# Side-chain swaps in a minibinder against a Pseudomonas NTF2 fold immunity protein

Target, the NTF2 fold immunity protein (possibly one domain of it): MIKELDKNDPESTLLAFMSSMKDWEGEFFEVWKDNLSKGINGRGIYTDHINGLENILERFSVRGKLNWGRLIDLGCTKPVTYDPDIDSISVISQDEKKAILEVKSGYEYNNDSRFNMAKKYGSWKIVKIEILAYDGKWKRSAL

Starting minibinder, 71 residues: NEEEKEILKIFKEYFKIYKKLMKALKKGEKLSKEERQLLIDLSIALHYLRKILQQYGHDFFDDGFFFFSFF

Co-folded model of the target and the binder:
């Protein structure tokens, strides 16, 4: 569920987050699709998935209405939002306490994103994510 | 942008149908096999369209489009 870090640095943290979200999103999509095909739906049947997503967000990010917005809609898609196997990570800037990392999606219609990260109490956390719009401007998004 | 307007129109149309079917399911109505498959297809399409609209700069924080809800 939550992936272990190789190193305590922003890139390793982001990779662990992306891998954890890929696993969560992939599993939830299949369970949701299977249940809906049987006419079964309702937030209450997904308590374990909600808790799992909350644990990922708490481990890797700063709590915020927008950062944690996926807990509201439990959004999942194909292709997955983050795929560390095909997405490219670039370090835009980094110092001892802050980092900006850019992720270029390997999927044609997925958003490119920019992660603002900060070191909080000895651990790197995602402070906010932005996605690249067609006009070239970065727009805040949920994780 | 004309492409953006067309995509937004399709998104709103699909979302209306999706919400109607989900409301019926929540009331305990039995959906047909075709209606259940339609819900799955619409959900996939709506998430895809949302990703495209975000690239056109749409802010999905308005109540009607805020984080497409499966529930």
């Amino acid at each position: 569920m939550i992936k272990e870090l190789d190193k305590n640095d922003p890139e390793s943290t982001l990779l662990a987050f992306m891998s954890s979200m890929k696993d969560w999103e992939g599993e939830f999509f299949e369970v949701w699709k299977d249940n809906l095909s049987k006419g079964i739906n309702g937030r209450g049947i997904y308590t374990d998935h909600i808790n799992g997503l909350e644990n990922i967000l708490e481990r890797f990010s700063v709590r915020g209405k927008l950062n944690w917005g996926r807990l509201i809609d439990l959004g999942c898609t194909k292709p997955v939002t983050y795929d560390p196997d095909i997405d490219s990570i670039s370090v835009i800037s980094q110092d001892e306490k802050k980092a900006i990392l850019e992720v270029k999606s390997g999927y044609e219609y997925n958003n490119d994103s920019r992660f603002n990260m900060a070191k909080k109490y000895g651990s790197w956390k995602i402070v906010k994510i932005e996605i690249l719009a067609y006009d070239g401007k970065w727009k805040r998004s949920a994780l | 942008n004309e492409e953006e307007k067309e995509i937004l129109k399709i998104f709103k149309e699909y979302f209306k149908i999706y919400k109607k079917l989900m409301k019926a399911l929540k009331k305990g109505e039995k959906l047909s096999k075709e209606e259940r498959q339609l819900l799955i297809d619409l959900s996939i399409a709506l998430h895809y369209l949302r990703k495209i609209l975000q690239q056109y700069g749409h802010d999905f924080f308005d109540d009607g489009f805020f984080f497409f809800s499966f529930f």

## The site

In the starting model, the binder's second helix ran from the target's helical residues Phe29, Trp32, Lys33, Leu36 and Ser37, past Asp73 and Thr77, to loops bearing Tyr109, Asn110 and Tyr134. The binder's phenylalanine-rich tail lay against target residues including Asn41, Tyr46 and the stretch from Asp73 to Cys76. All structures and binding effects described here were computed, not measured.

Each variant was made from the best design so far and compared with it.

## p.Ile40Leu

The swap p.Ile40Leu produced a large predicted loss. Binder Ile40, in the second helix, had rested against target Lys33, Leu36 and Ser37, and the variant could not be placed reliably. Leucine has the same size but branches farther from the backbone, so shape may matter here beyond hydrophobicity.

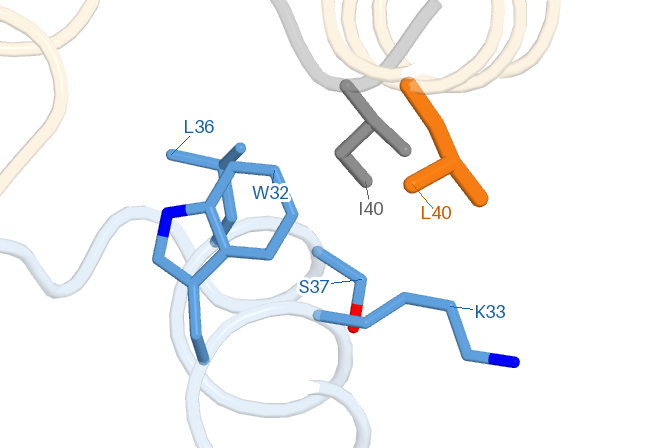
The p.Ile40Leu swap, with the old side chain in gray, the new one in orange, and target Trp32, Lys33, Leu36 and Ser37 in blue. Throughout, dashed lines are the polar contacts of just the one model drawn; the description keeps to bonds found in a majority of the models.

## p.Gln55Met + p.Phe67Tyr

With p.Gln55Met + p.Phe67Tyr, the modelled interaction stayed about the same. Binder Met55 gave up glutamine's side-chain hydrogen bond to target Tyr134, kept the backbone one and touched Asn111. Binder residue 67 moved from target Gly69, Asp73 and Ala142 to Lys65 and Ile72, apparently an even exchange. Neither swap was kept.

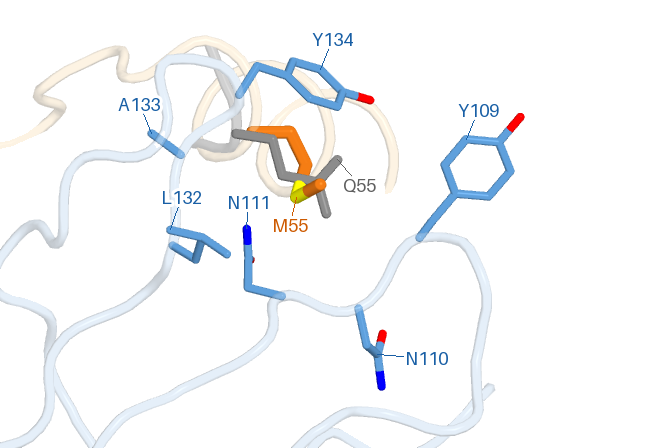
The p.Gln55Met swap beside target Tyr109, Asn110, Asn111 and Tyr134.

## p.Arg36His + p.Phe61Glu

The variant p.Arg36His + p.Phe61Glu was expected to be a much weaker binder. Binder Arg36 had hydrogen-bonded to the backbone of target Ser37, while binder Phe61 had covered target Leu66. The variant's placement was uncertain, and the loss could not be assigned to either swap.

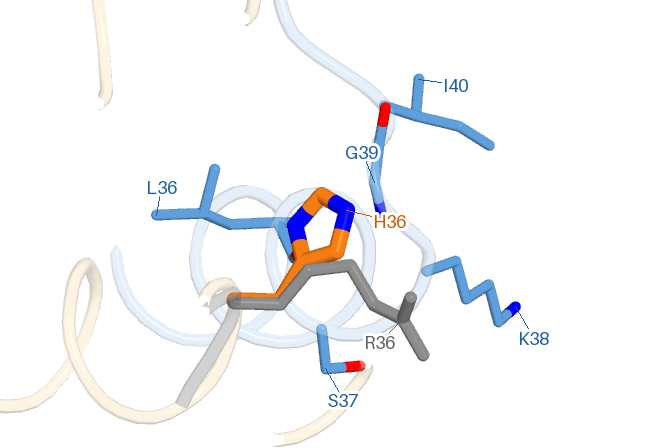
The p.Arg36His swap, overlaid on the earlier design's pose, near target Leu36, Ser37, Lys38 and Gly39.

## p.Leu25Thr

The predicted effect of p.Leu25Thr was negative. Binder Leu25 had reached from the first helix to target Gly39, and no dependable arrangement emerged with threonine. This shorter, more polar residue may cover the target loop poorly, and it is also less suited to a helix.

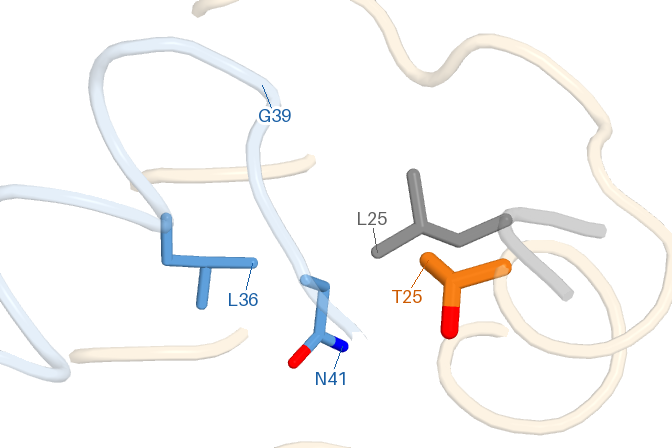
The p.Leu25Thr swap facing target Leu36, Gly39 and Asn41.

## p.Tyr56Gly

The modelled interaction got weaker with p.Tyr56Gly. Binder Tyr56 had leaned on target Tyr134, and the variant's position was unresolved. Glycine removes the ring and makes a helix more flexible, either of which could explain the loss.

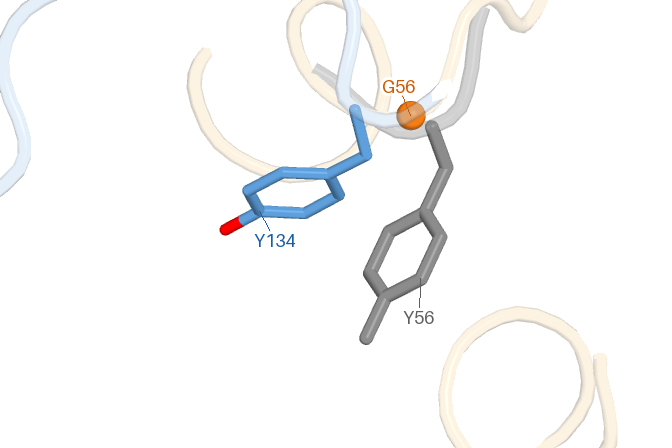
The p.Tyr56Gly swap, superimposed on the earlier design's pose, beside target Tyr134.

## p.Gln55Met

On its own, p.Gln55Met left the prediction essentially unchanged and was not kept. Binder Met55 again touched target Asn111 and Tyr134 and preserved the backbone bond to Tyr134. Its packing may have offset the missing side-chain hydrogen bond.

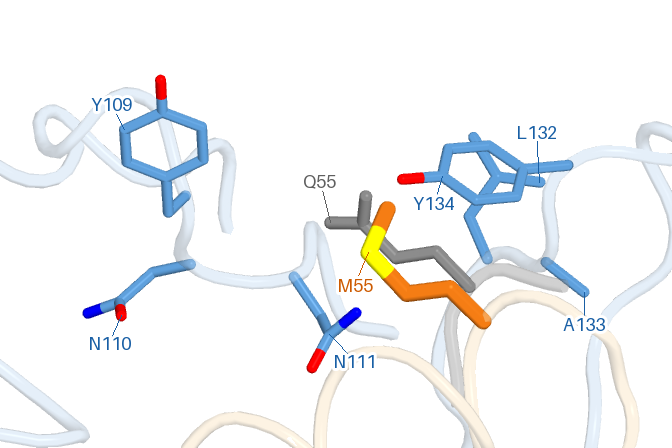
The p.Gln55Met swap among target Asn110, Asn111, Leu132 and Tyr134.

## p.Tyr56Ala + p.Phe71Asp

By the score, p.Tyr56Ala + p.Phe71Asp was far inferior. Binder Tyr56 had met target Tyr134, and binder Phe71 had nestled among target Asn41, Gly42, Arg43, Tyr46 and Leu74. No trustworthy complex was obtained. Lost aromatic packing is a plausible cause, though the share of each swap is unknown.

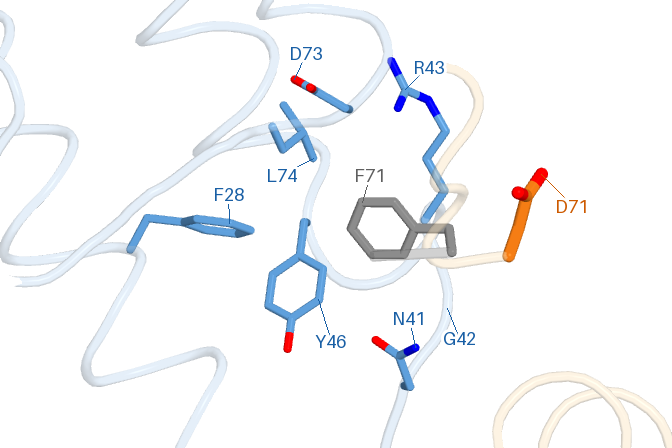
The p.Phe71Asp swap, laid over the earlier design's pose, with target Phe28, Arg43, Tyr46 and Leu74.

## p.Arg50Asp

A large predicted loss followed p.Arg50Asp. Binder Arg50, in the second helix, had formed a salt bridge with target Asp73, and the variant found no convincing fit. Reversing the charge probably set two carboxylates near each other, adding repulsion to the removal of the bridge.

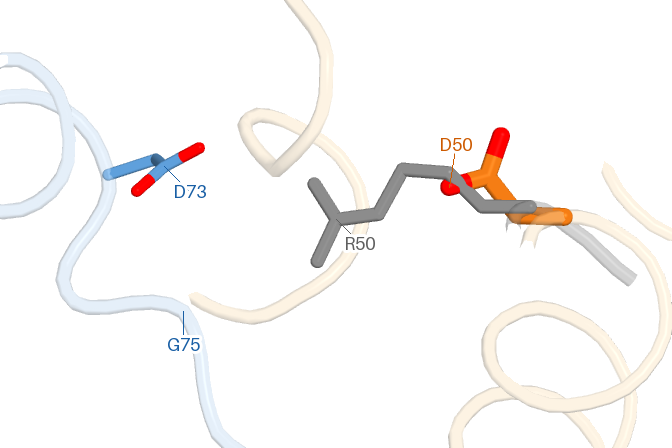
The p.Arg50Asp swap opposite target Asp73 and Gly75.

## p.Gln55Arg

The swap p.Gln55Arg gave a predicted gain, and this variant became the best design so far. Binder Gln55 had engaged only target Tyr134. Arginine kept those interactions, lay against Tyr109, and hydrogen-bonded to Asn111 and the backbone of Glu108, Tyr109 and Asn110.

Methionine had reached this target loop without benefit, which suggests that arginine's hydrogen-bond donors mattered more than length alone. Elsewhere, binder Gln54 and Phe70 lost some packing.

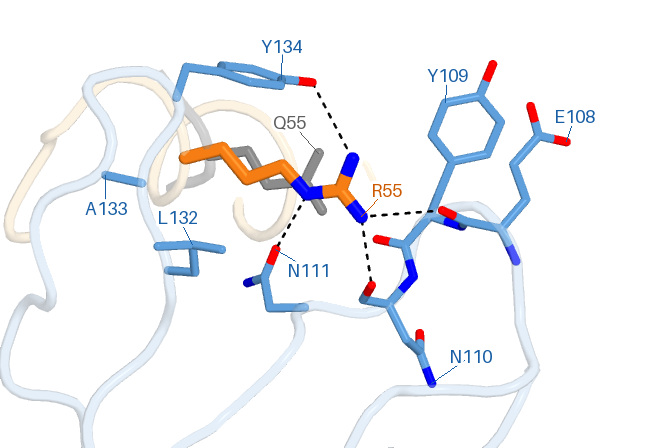
The p.Gln55Arg swap with target Glu108, Tyr109, Asn110, Asn111 and Tyr134.

## p.Leu25Glu

Added to the Arg55 design, p.Leu25Glu made the modelled interaction weaker. Binder residue 25 traded its contact with target Gly39 for a hydrogen bond to Asn41. Since threonine had also fared poorly, this position seems to prefer nonpolar bulk. A new hydrogen bond need not repay the cost of drawing a charged group out of water.

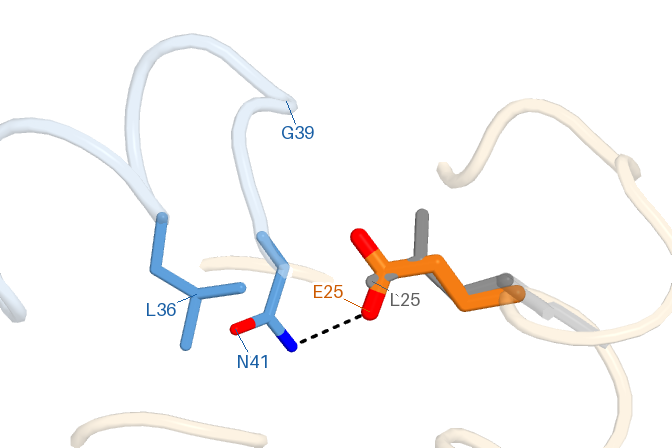
The p.Leu25Glu swap near target Leu36, Gly39 and Asn41.

## p.Phe68Tyr

The predicted effect of p.Phe68Tyr was neutral, and it was not carried forward. In the binder's tail, Phe68 had only grazed target Asp73, and tyrosine made no lasting contact. The added hydroxyl apparently found no partner on the target.

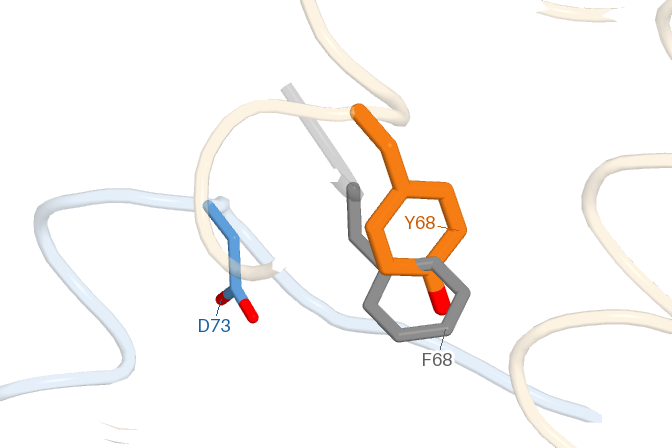
The p.Phe68Tyr swap beside target Asp73.

## p.Ile44Lys

The p.Ile44Lys variant was inferior by the score. Binder Ile44, midway along the second helix, had sat against target Phe29, which lysine hardly reached. A flexible, charged chain is probably a poor substitute for a compact hydrocarbon against this ring.

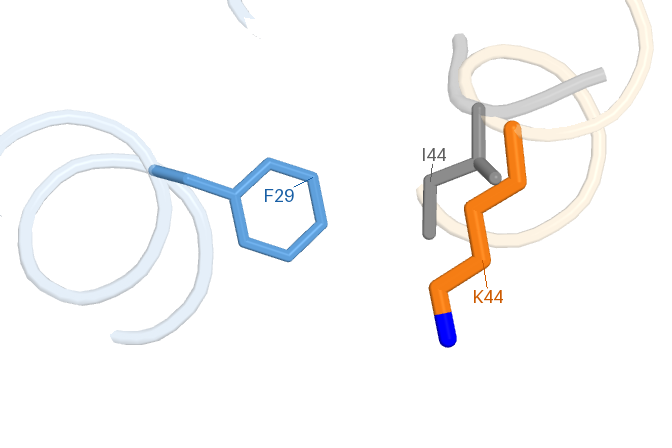
The p.Ile44Lys swap facing target Phe29.

## p.Phe61Tyr

The swap p.Phe61Tyr brought no clear predicted change and was set aside. Binder Tyr61, in the loop after the second helix, retained contact with target Leu66 and Ala142, reached Gly69 and Asp73, and hydrogen-bonded to the latter. These additions did not translate into a gain, and the contacts do not explain why.

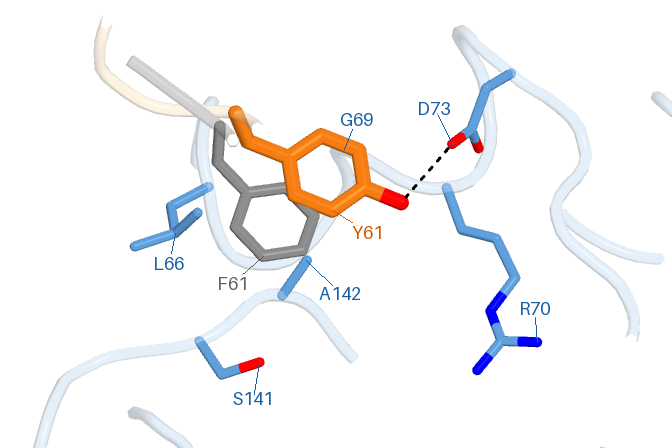
The p.Phe61Tyr swap among target Leu66, Gly69, Asp73 and Ala142.

## p.Tyr48Lys + p.Phe61Lys

By the score, p.Tyr48Lys + p.Phe61Lys was level with the best design so far, which stayed in place. Binder Tyr48 had touched target Tyr109, and binder Phe61 had touched target Leu66 and Ala142. Neither lysine held a persistent contact. Those rings may have contributed little, or new contacts from binder Phe71 to target Trp32 and Asn41 may have compensated.

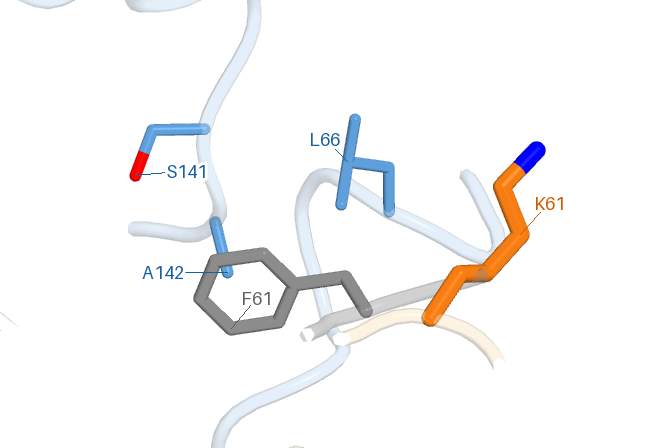
The p.Phe61Lys swap near target Leu66, Ser141 and Ala142.

## p.Phe70Met

The modelled interaction got stronger with p.Phe70Met, which joined Arg55 in the best design so far. In the preceding design, binder Phe70 had merely brushed target Trp32, Asn41, Asp73 and Leu74. Methionine settled among Phe28, Trp32, Leu74, Gly75 and Cys76, while its backbone hydrogen-bonded to Trp32, Asn41 and the backbone of Asp73.

A flexible nonpolar chain probably fitted where a rigid ring could not, letting the tail lie closer. Binder Phe66 also gained contacts with target Leu66, Gly69 and Asp73. The salt bridge from binder Arg50 disappeared, so that bridge was apparently dispensable here.

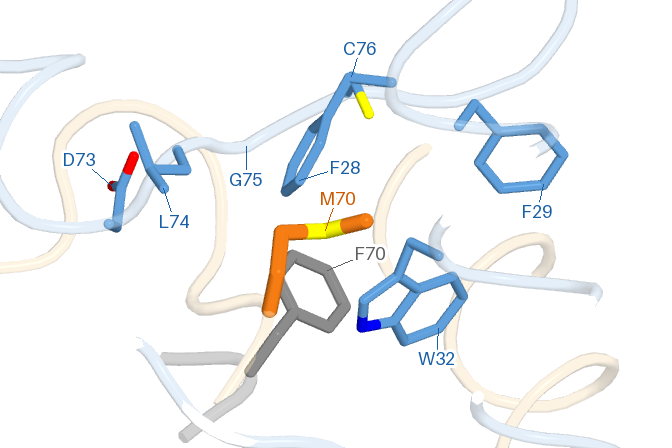
The p.Phe70Met swap with target Phe28, Trp32, Asp73, Leu74, Gly75 and Cys76.

## p.Leu25Thr + p.His47Tyr

The predicted effect of p.Leu25Thr + p.His47Tyr was strongly negative. Binder Thr25 left target Gly39 and only skimmed Asn41. In the second helix, binder Tyr47 lay along target Gly75, Cys76 and Thr77 but lacked histidine's hydrogen bond to the Cys76 backbone. Thr25 alone had caused a smaller loss in the starting design, hinting that Tyr47 added harm, although it was never tested separately.

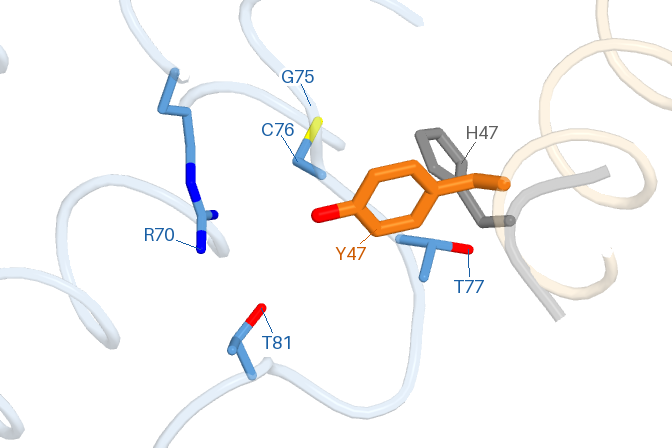
The p.His47Tyr swap beside target Gly75, Cys76 and Thr77.

## p.Ile44Glu

With p.Ile44Glu, the design was expected to be a weaker binder. Binder Glu44 still touched target Phe29 and added a salt bridge to Lys33, while binder Phe66 lost its hold on target Lys65, Leu66 and Gly69. Both charges had now done worse than isoleucine, suggesting that target Phe29 favors a nonpolar neighbor.

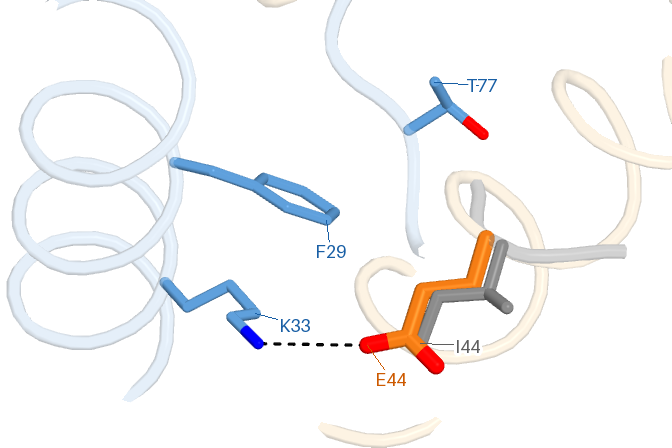
The p.Ile44Glu swap with target Phe29, Lys33 and Thr77.

## p.Ile52Ala + p.Phe68Leu

The pair p.Ile52Ala + p.Phe68Leu was superior by the score, and both swaps were carried forward. Binder residue 52, in the second helix, remained at the fringe of target Tyr134, and binder residue 68 kept its backbone hydrogen bonds to target Asp73 and Gly75. Nearby, binder Tyr48 reached target Pro79, and binder Phe71 replaced Met70 against target Phe28, while Lys51 and Arg55 of the binder lost some hydrogen bonding. These contacts do not explain the gain or single out either swap.

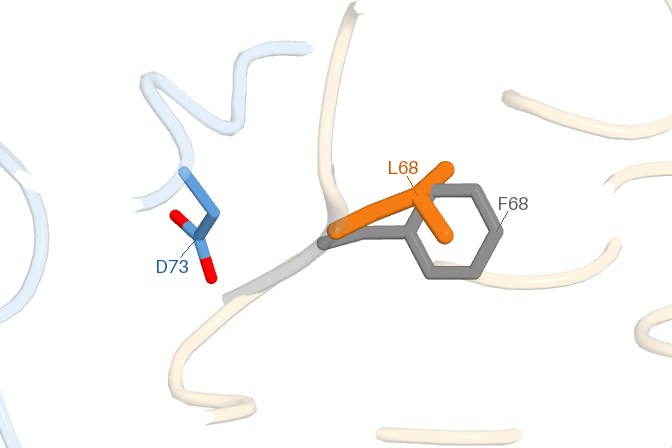
The p.Phe68Leu swap next to target Asp73.

## p.Arg36Glu

The modelled interaction held steady with p.Arg36Glu, which was not adopted. Binder Glu36 stayed against target Ser37 but lost arginine's hydrogen bond to its backbone. Tolerance of a charge reversal suggests that neither this bond nor the positive charge contributed much.

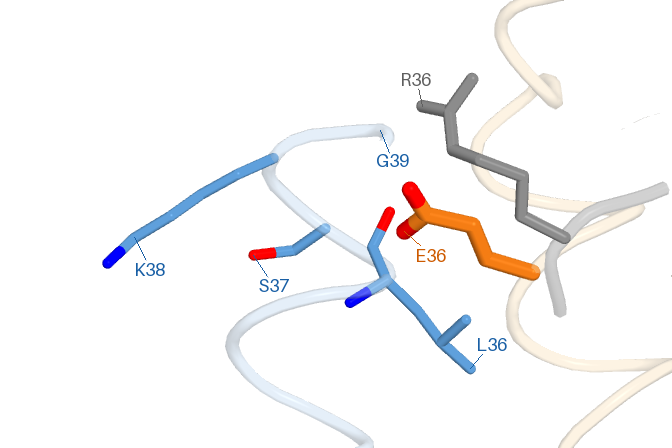
The p.Arg36Glu swap near target Leu36, Ser37, Lys38 and Gly39.

## The resulting design

The overall best design carried p.Ile52Ala + p.Gln55Arg + p.Phe68Leu + p.Phe70Met. It was expected to be a much stronger binder than the starting design, and its interface was modelled with confidence.

Final sequence: NEEEKEILKIFKEYFKIYKKLMKALKKGEKLSKEERQLLIDLSIALHYLRKALQRYGHDFFDDGFFFLSMF

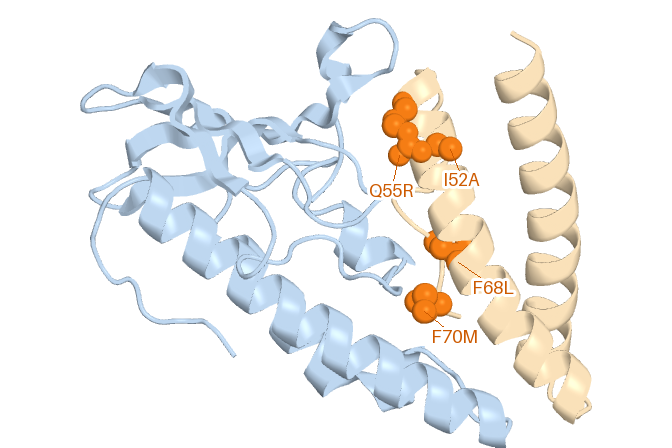
The whole final complex, with the target in pale blue, the binder in pale orange, and side chains that differ from the start as orange spheres.

## What this target wants from a binder

Along the binder's helices, the predictions favor nonpolar side chains of the appropriate shape: Leu25 against target Gly39, Ile40 against target Lys33, and Ile44 against target Phe29. They favor arginine at binder position 55, donating hydrogen bonds to the target loop from Tyr109 to Asn111, and binder Tyr56 beside target Tyr134. Retaining binder His47 for its bond to the target Cys76 backbone also looks prudent, on less direct evidence.

In the tail, they favor flexible methionine at binder position 70, against target Trp32 and Leu74. Binder Phe66, Phe67 and Phe71 supplied further packing, and the tail's backbone bonded to target Asp73 and Gly75. Binder Ala52 and Leu68 are supported only as a pair.

The predictions argue against polar swaps at binder position 25, leucine at 40, either charge at 44, aspartate at 50 and glycine at 56. They also disfavor removing the rings at 56 and 71 together, or combining His36 with Glu61. Binder positions 36, 48 and 61 tolerated other changes, making them the likeliest places to accept variation.